The target is a response regulator transcription factor from Alphaproteobacteria, possibly a single domain of it.

Target sequence: MSVEQKTRVLVIDDDPLILELVSTLLGTLECTVVGSALNGAEGLVLFTEERPDLVLLDFMMPGLSGLETLKKMLEIEPKATVVMLTAVENSAVSDDCILAGAQDFIRKDLPPNDLARRLSDLVNKIRIA

Starting binder sequence: DEEEILEKLAESLERFAEILERMRDDKVDEDELLAALRAFRRLVDVIAPVNPKLADAAIWFILYYVYGYREYRREKRAREEEEEQ

Structure prediction before any mutation:
């Protein structure tokens, strides 16, 4: 495993426990966590500095919201792959994010095995591209 | 030093047990929890070259412990909202 073509992932969530959970899960996959942020503003800085292949972005954040952060990222890089992290299933929320350009959603309240499966599928899909 | 690593692992697990007991009284300090989790993750990195199976078990312990705590926190918030009505 000496090839350094791992998917480069940025994680943004205002819950430090989610950051620990998701980063630990990503550590078991063929990817590299290039940064993590507790808010959208720090996330945008890391986004421009690290130029990740994938952004996992919390929808519900105080201050600069997930939707606002998503829109700003896509203004900077229209081809960015941003997947939203959500604690709720709400078709109105998902519609707004899809219209703004999010690639997909992952429920962050899934049990660890199910969350690992969703992240693995996502990372593998992007790694080949 | 494998013996030192095992002692640190035991200490870390005792720390988590203490934090878990505080959940019964709704007195968990999340800063303490995060510090313990981060310390435990660093210990897993030391374990992995020496004992990969133990490192894997420790990783899944972290994942399920965090999941369990998050479920407790969600339930606590729901109780607090109900009591305010």
């Amino acid at each position: 495993m000496s090839v350094e073509q791992k998917t480069r992932v940025l994680v943004i969530d205002d819950d430090p426990l989610i950051l620990e959970l998701v980063s630990t899960l990503l550590g078991t996959l063929e990817c590299t966590v290039v940064g993590s942020a507790l808010n959208g503003a720090e996330g945008l800085v890391l986004f421009t500095e690290e130029r990740p292949d994938l952004v996992l972005l919390d929808f519900m954040m105080p201050g600069l919201s997930g939707l606002e952060t998503l829109k700003k990222m896509l203004e900077i890089e229209p081809k960015a792959t941003v997947v939203m992290l959500t604690a709720v299933e709400n078709s109105a929320v998902s519609d707004d994010c899809i219209l703004a350009g999010a690639q997909d959603f992952i429920r962050k309240d899934l049990p660890p095995n199910d969350l690992a499966r969703r992240l693995s599928d996502l990372v593998n899909k992007i790694r080949i591209a | 030093d494998e013996e030192e690593i095992l002692e640190k692992l035991a200490e870390s697990l005792e720390r988590f047990a203490e934090i878990l007991e505080r959940m019964r009284d709704d007195k968990v300090d999340e800063d303490e929890l995060l510090a313990a989790l981060r310390a435990f993750r660093r210990l897993v990195d030391v374990i992995a070259p020496v004992n990969p199976k133990l490192a894997d078990a420790a990783i899944w312990f972290i994942l399920y412990y965090v999941y369990g705590y998050r479920e407790y926190r969600r339930e606590k918030r729901a109780r607090e909202e109900e009591e305010e009505q």

All structures and binding outcomes here are predicted by computation, not measured.

Problem: The starting binder is the first reference. Its R38, in helix 2, forms a salt bridge with target E20. Evaluate the effect of R38E on predicted affinity.

Solution: Predicted affinity decreases sharply, and no reliable complex emerges. The mutation puts a negative charge where a positive one faced E20, so repulsion is the likely cause. The reference stands.

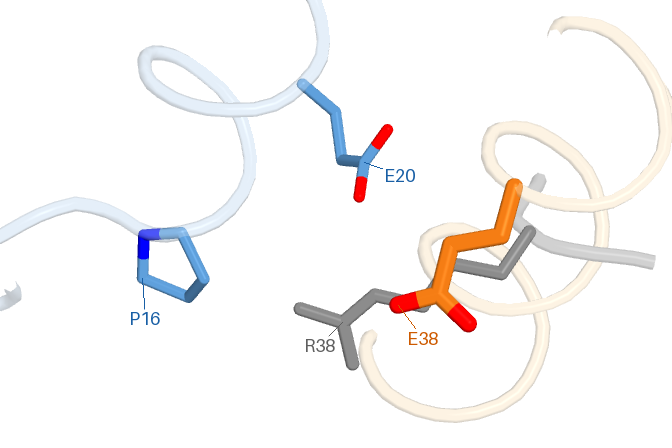
R38E near target P16 and E20, with the old side chain gray, the new one orange and target residues blue. Dashes in these pictures mark polar contacts in a single prediction; the discussion ignores those that don't recur across predictions.

Problem: Binder L63, in helix 3, rests against target T24, L25 and P112. Does L63A do anything to predicted binding?

Solution: Yes, it strengthens it, and this variant becomes the reference. A63 touches target L21 and P112, while binder L34, L37 and F40 gain contacts with target E20, L17 and T24, respectively. Binder Y64 and R70 lose hydrogen bonds to the target, and Y64 also loosens from P112. The smaller side chain probably lets helix 2 settle closer, outweighing those losses.

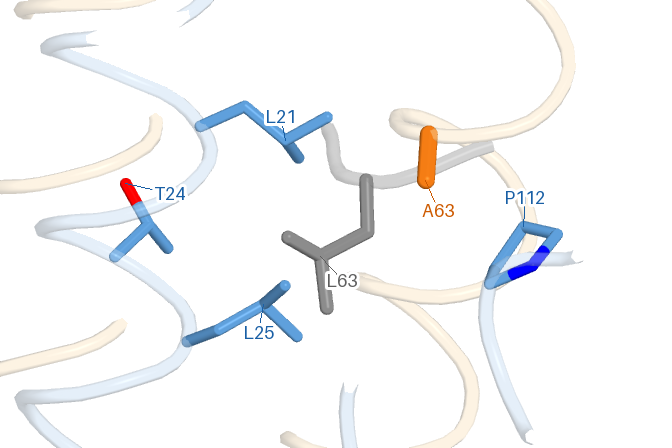
L63A with target L21, T24, L25 and P112.

Problem: Binder R38 now lies against target E20 as well as pairing with its charge. Which way does predicted affinity move with R38K?

Solution: It stays about level, so the reference is kept. K38 touches E20 without the salt bridge, and binder W60 gains a hydrogen bond to target N113. Given R38E, a compatible charge seems to matter more than this particular bridge.

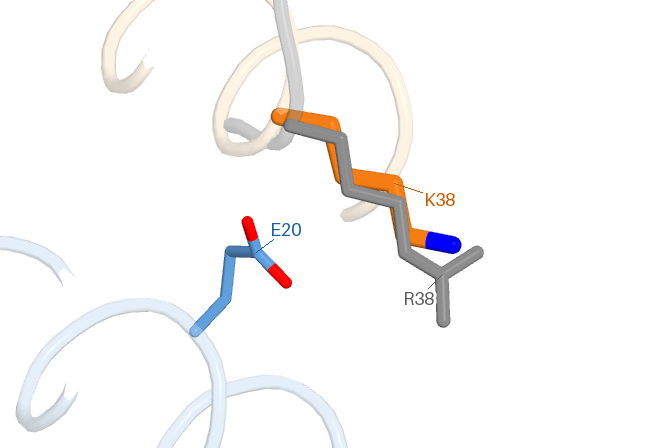
R38K beside target E20.

Problem: Binder L33, in helix 2, contacts target L17. Is L33A expected to increase affinity?

Solution: No; a large decrease is expected, with no dependable binding geometry, and the mutation is dropped. Alanine is probably too short to cover L17, and may also weaken the packing between the binder's helices.

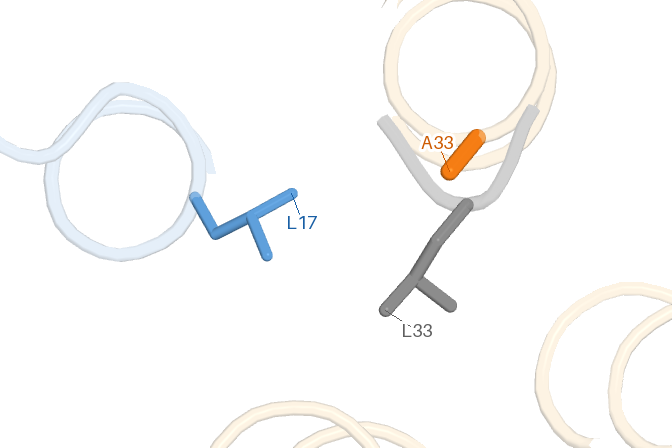
L33A beside target L17.

Problem: Binder L33 touches target L17, and R38 pairs with target E20. In helix 3, R70 bridges to target D15, touches I18 and sits near the like charge of K108. What is the net predicted effect of L33F+R38K+R70K?

Solution: A large net loss in predicted binding, with no convincing complex; the reference stays. R38K alone is neutral, so suspicion falls on a bulky ring at 33 or a shorter reach toward D15 from 70, though neither is isolated.

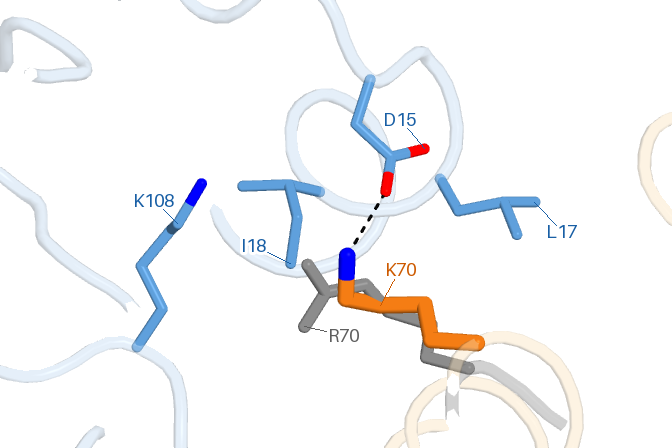
R70K with target D15, L17, I18 and K108.

Problem: Binder Y67, in helix 3, lies on target L21 and P112. Evaluate the effect of Y67F on predicted affinity.

Solution: The prediction shows no discernible effect, and tyrosine is kept. F67 holds on to L21 and trades P112 for target I18. The ring seems to do the work on this nonpolar patch, leaving the hydroxyl dispensable.

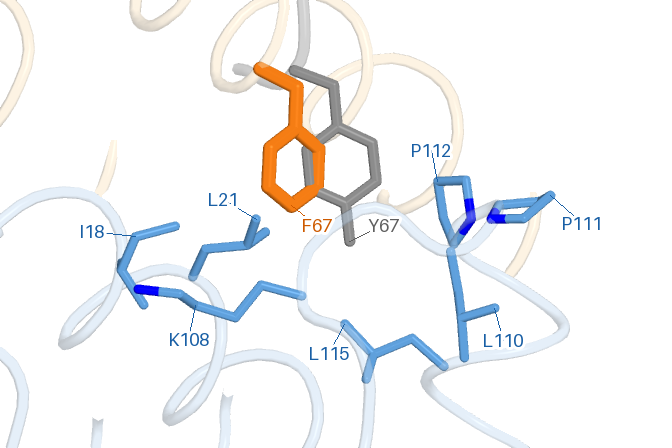
Y67F amid target I18, L21, K108 and P112.

Problem: Binder E30, in helix 2, touches target L17, and A63 touches target L21 and P112. Does E30H+A63K do anything to predicted binding?

Solution: Yes, it weakens it greatly; the binder finds no settled position, and the reference holds. A long, charged lysine plausibly fits badly in the nonpolar space around 63, but E30H may share the blame.

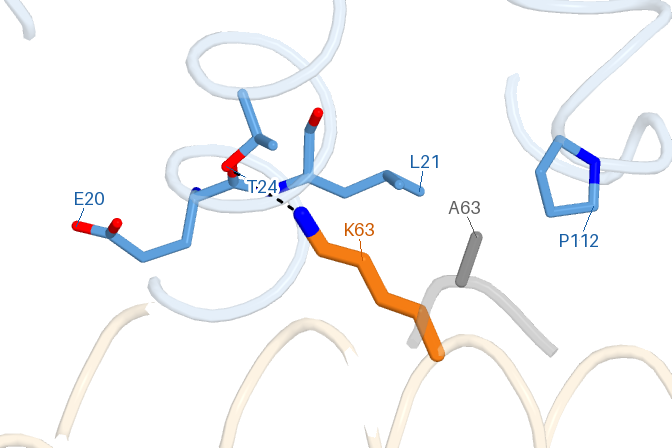
A63K with target E20, L21, T24 and P112.

Problem: Binder R41, in helix 2, bridges to target E20 and lies along S23 and T24, while A63 faces target L21 and P112. Which way does predicted affinity move with R41Y+A63F?

Solution: Steeply downward in the prediction, with no trustworthy complex, so both mutations are discarded. Tyrosine removes a charge partner for E20, and phenylalanine adds bulk where trimming helped. Either could be responsible.

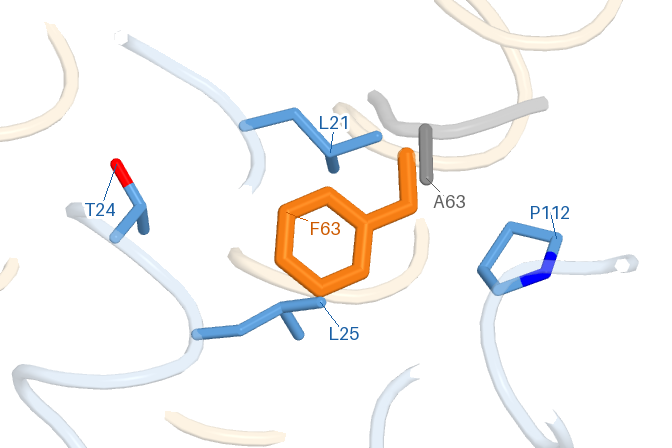
A63F with target L21, T24, L25 and P112.

Problem: Binder V44, in helix 2, contacts target T24, and Y64, in helix 3, only grazes target P112. Is V44I+Y64D expected to increase affinity?

Solution: Yes, an increase is expected, and this variant becomes the reference. I44 stays on T24, D64 makes no lasting target contact, and binder A48 now reaches target T28. Isoleucine may fill the edge of the interface better while an underused ring is shed, but the contributions cannot be separated.

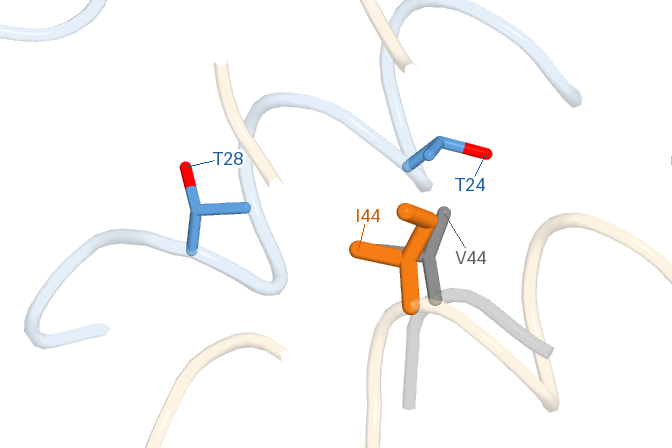
V44I with target T24 and T28.

Problem: Binder D56, in helix 3, has no consistent contact with the target. What is the net predicted effect of D56I?

Solution: No net effect on predicted binding, so aspartate stays. I56 reaches target T28, and binder E30 and W60 pick up target L17 and P111, respectively, but binder Y67 leaves P112. Extra contact at the rim apparently adds little.

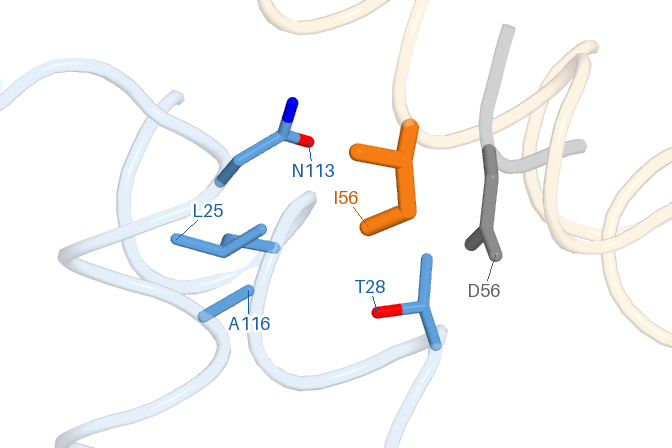
D56I with target L25, T28, N113 and A116.

Problem: Binder L33 touches target L17, and its neighbor L34 covers target P16, L17 and E20. Evaluate the effect of L33A+L34F on predicted affinity.

Solution: Predicted affinity falls heavily, no reliable complex forms, and the reference is unchanged. L33A alone does similar damage in an earlier reference, so it may suffice here. A larger neighbor does not rescue it.

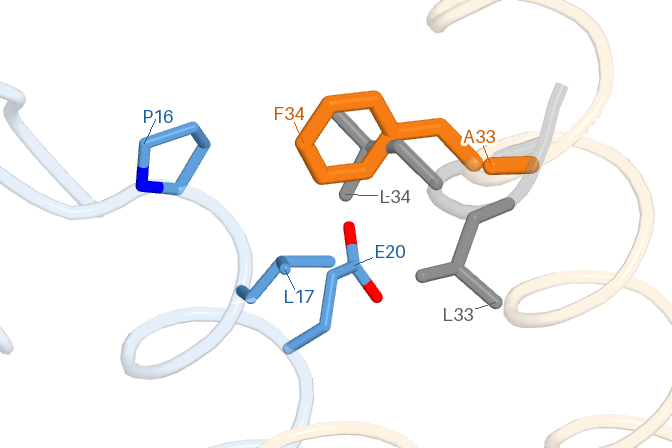
L33A+L34F with target P16, L17 and E20.

Problem: In the current reference, binder R38 still touches and bridges to target E20. Does R38K do anything to predicted binding in this setting?

Solution: Not really; it is predicted to be neutral, and arginine stays. K38 again keeps the contact but loses the bridge, supporting the idea that either positive residue will serve.

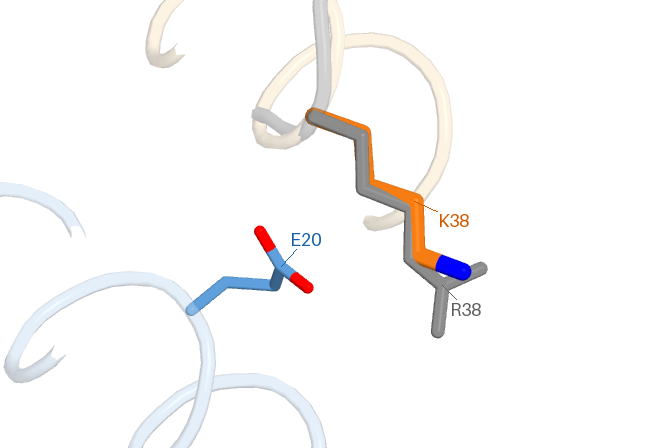
R38K next to target E20.

Problem: Binder L34 covers target P16, L17 and E20, and L37, a turn along helix 2, meets L17 and E20. Which way does predicted affinity move with L34E+L37F?

Solution: Far downward in the prediction, without a credible complex; the reference remains. Glutamate brings negative charge to a nonpolar patch beside E20, and phenylalanine may crowd L17. Their shares of the loss are unknown.

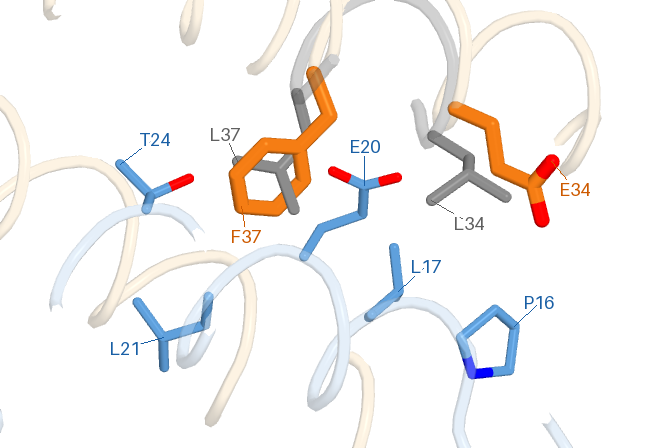
L34E+L37F with target P16, L17, E20, L21 and T24.

Problem: Binder L34 sits on target P16, L17 and E20, R38 pairs with E20, and Y69, in helix 3, touches L17. Is L34F+R38N+Y69R expected to increase affinity?

Solution: No; a large decrease is expected, with no well-defined complex, and none of the mutations is kept. Together they disturb the cover over L17 from both helices and remove a positive charge near E20, so no single cause stands out.

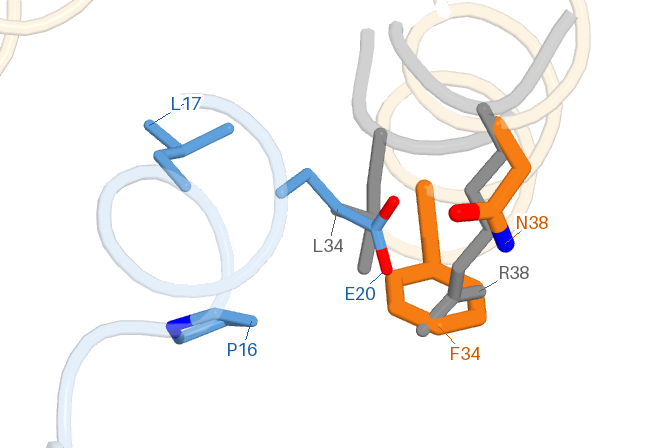
L34F and R38N with target P16, L17 and E20.

Problem: Binder L34 contacts target P16, L17 and E20, and I59, in helix 3, contacts target T24 and L25. What is the net predicted effect of L34V+I59V?

Solution: A net loss in predicted binding, and the reference stays. V34 no longer reaches E20, while V59 adds target T28. Binder Y67 gains target P111, and R70 hydrogen-bonds to the target K108 backbone. However, binder L37, I44 and A48 lose target L17, T24 and T28, respectively. The shorter pair seems to let helix 2 slip.

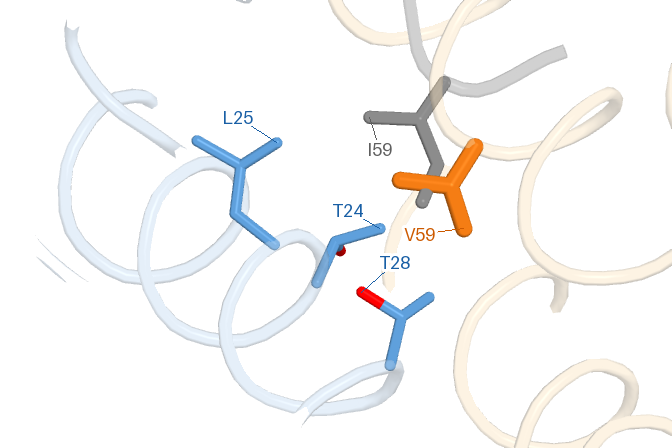
I59V with target T24, L25 and T28.

Problem: Binder R24, in helix 1, makes no regular target contact. R41 bridges to target E20 and touches S23 and T24, and W60, in helix 3, rests on target P112 and N113. Evaluate the effect of R24K+R41H+W60M on predicted affinity.

Solution: Predicted affinity increases, making this variant the reference. H41 hydrogen-bonds to E20 and T24 while still lying against S23 and T24. M60 keeps the contacts of tryptophan, K24 stays off the interface, and binder A48 loses target T28. Compact histidine may suit this polar stretch, and flexible methionine may fit P112 more easily, but neither is tested alone.

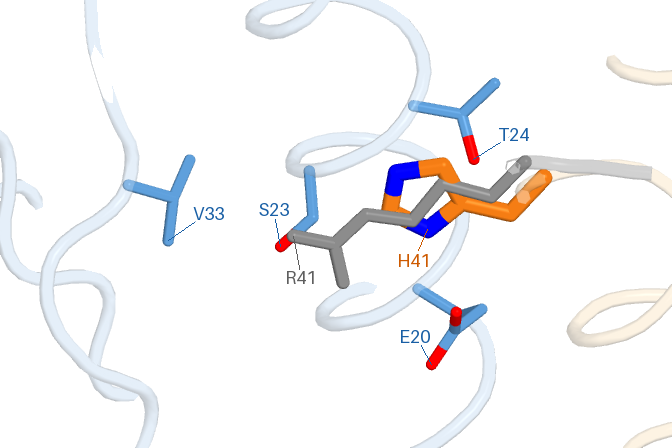
R41H with target E20, S23, T24 and V33.

Problem: Binder D64 now just brushes target P112. Does D64E do anything to predicted binding?

Solution: Not really; the prediction is neutral, and aspartate stays. The longer E64 rests on P112, and binder Y67 gains a hydrogen bond to the target L110 backbone. These contacts bring no evident benefit, perhaps because they are peripheral.

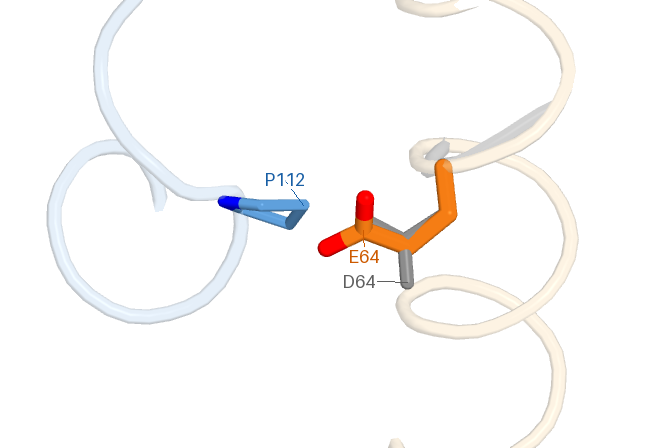
D64E beside target P112.

The best design carries R24K+R41H+V44I+W60M+L63A+Y64D. It is predicted to bind far better than the starting binder, with a confidently modelled interface.

Final binder sequence: DEEEILEKLAESLERFAEILERMKDDKVDEDELLAALRAFHRLIDVIAPVNPKLADAAIMFIADYVYGYREYRREKRAREEEEEQ

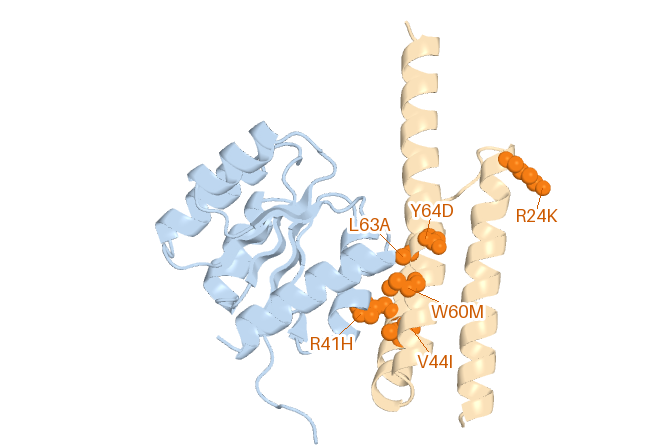
The final complex, with the target pale blue, the binder pale orange and side chains that differ from the start as orange spheres.

The predictions favor close nonpolar cover of target L17 by binder leucines 33, 34 and 37, together with Y69. Over target L21 and P112, they favor a small residue at 63 and an aromatic ring, tyrosine or phenylalanine, at 67. Binder F40, I44 and I59 cover target T24, I59 also reaches L25, and M60 meets P112 and N113.

Around this core, the favored designs complement the target's acids. Arginine or lysine at binder 38 faces target E20, H41 hydrogen-bonds to E20 and T24, and R70 and R73 pair with target D15. Added contacts from positions 56 and 64 bring no predicted gain.

The clearest things to avoid are negative charge at 38 and alanine at 33. On the weaker evidence of combined mutations, the predictions also disfavor replacing the leucines at 34 and 37, or putting a bulky or charged side chain at 63.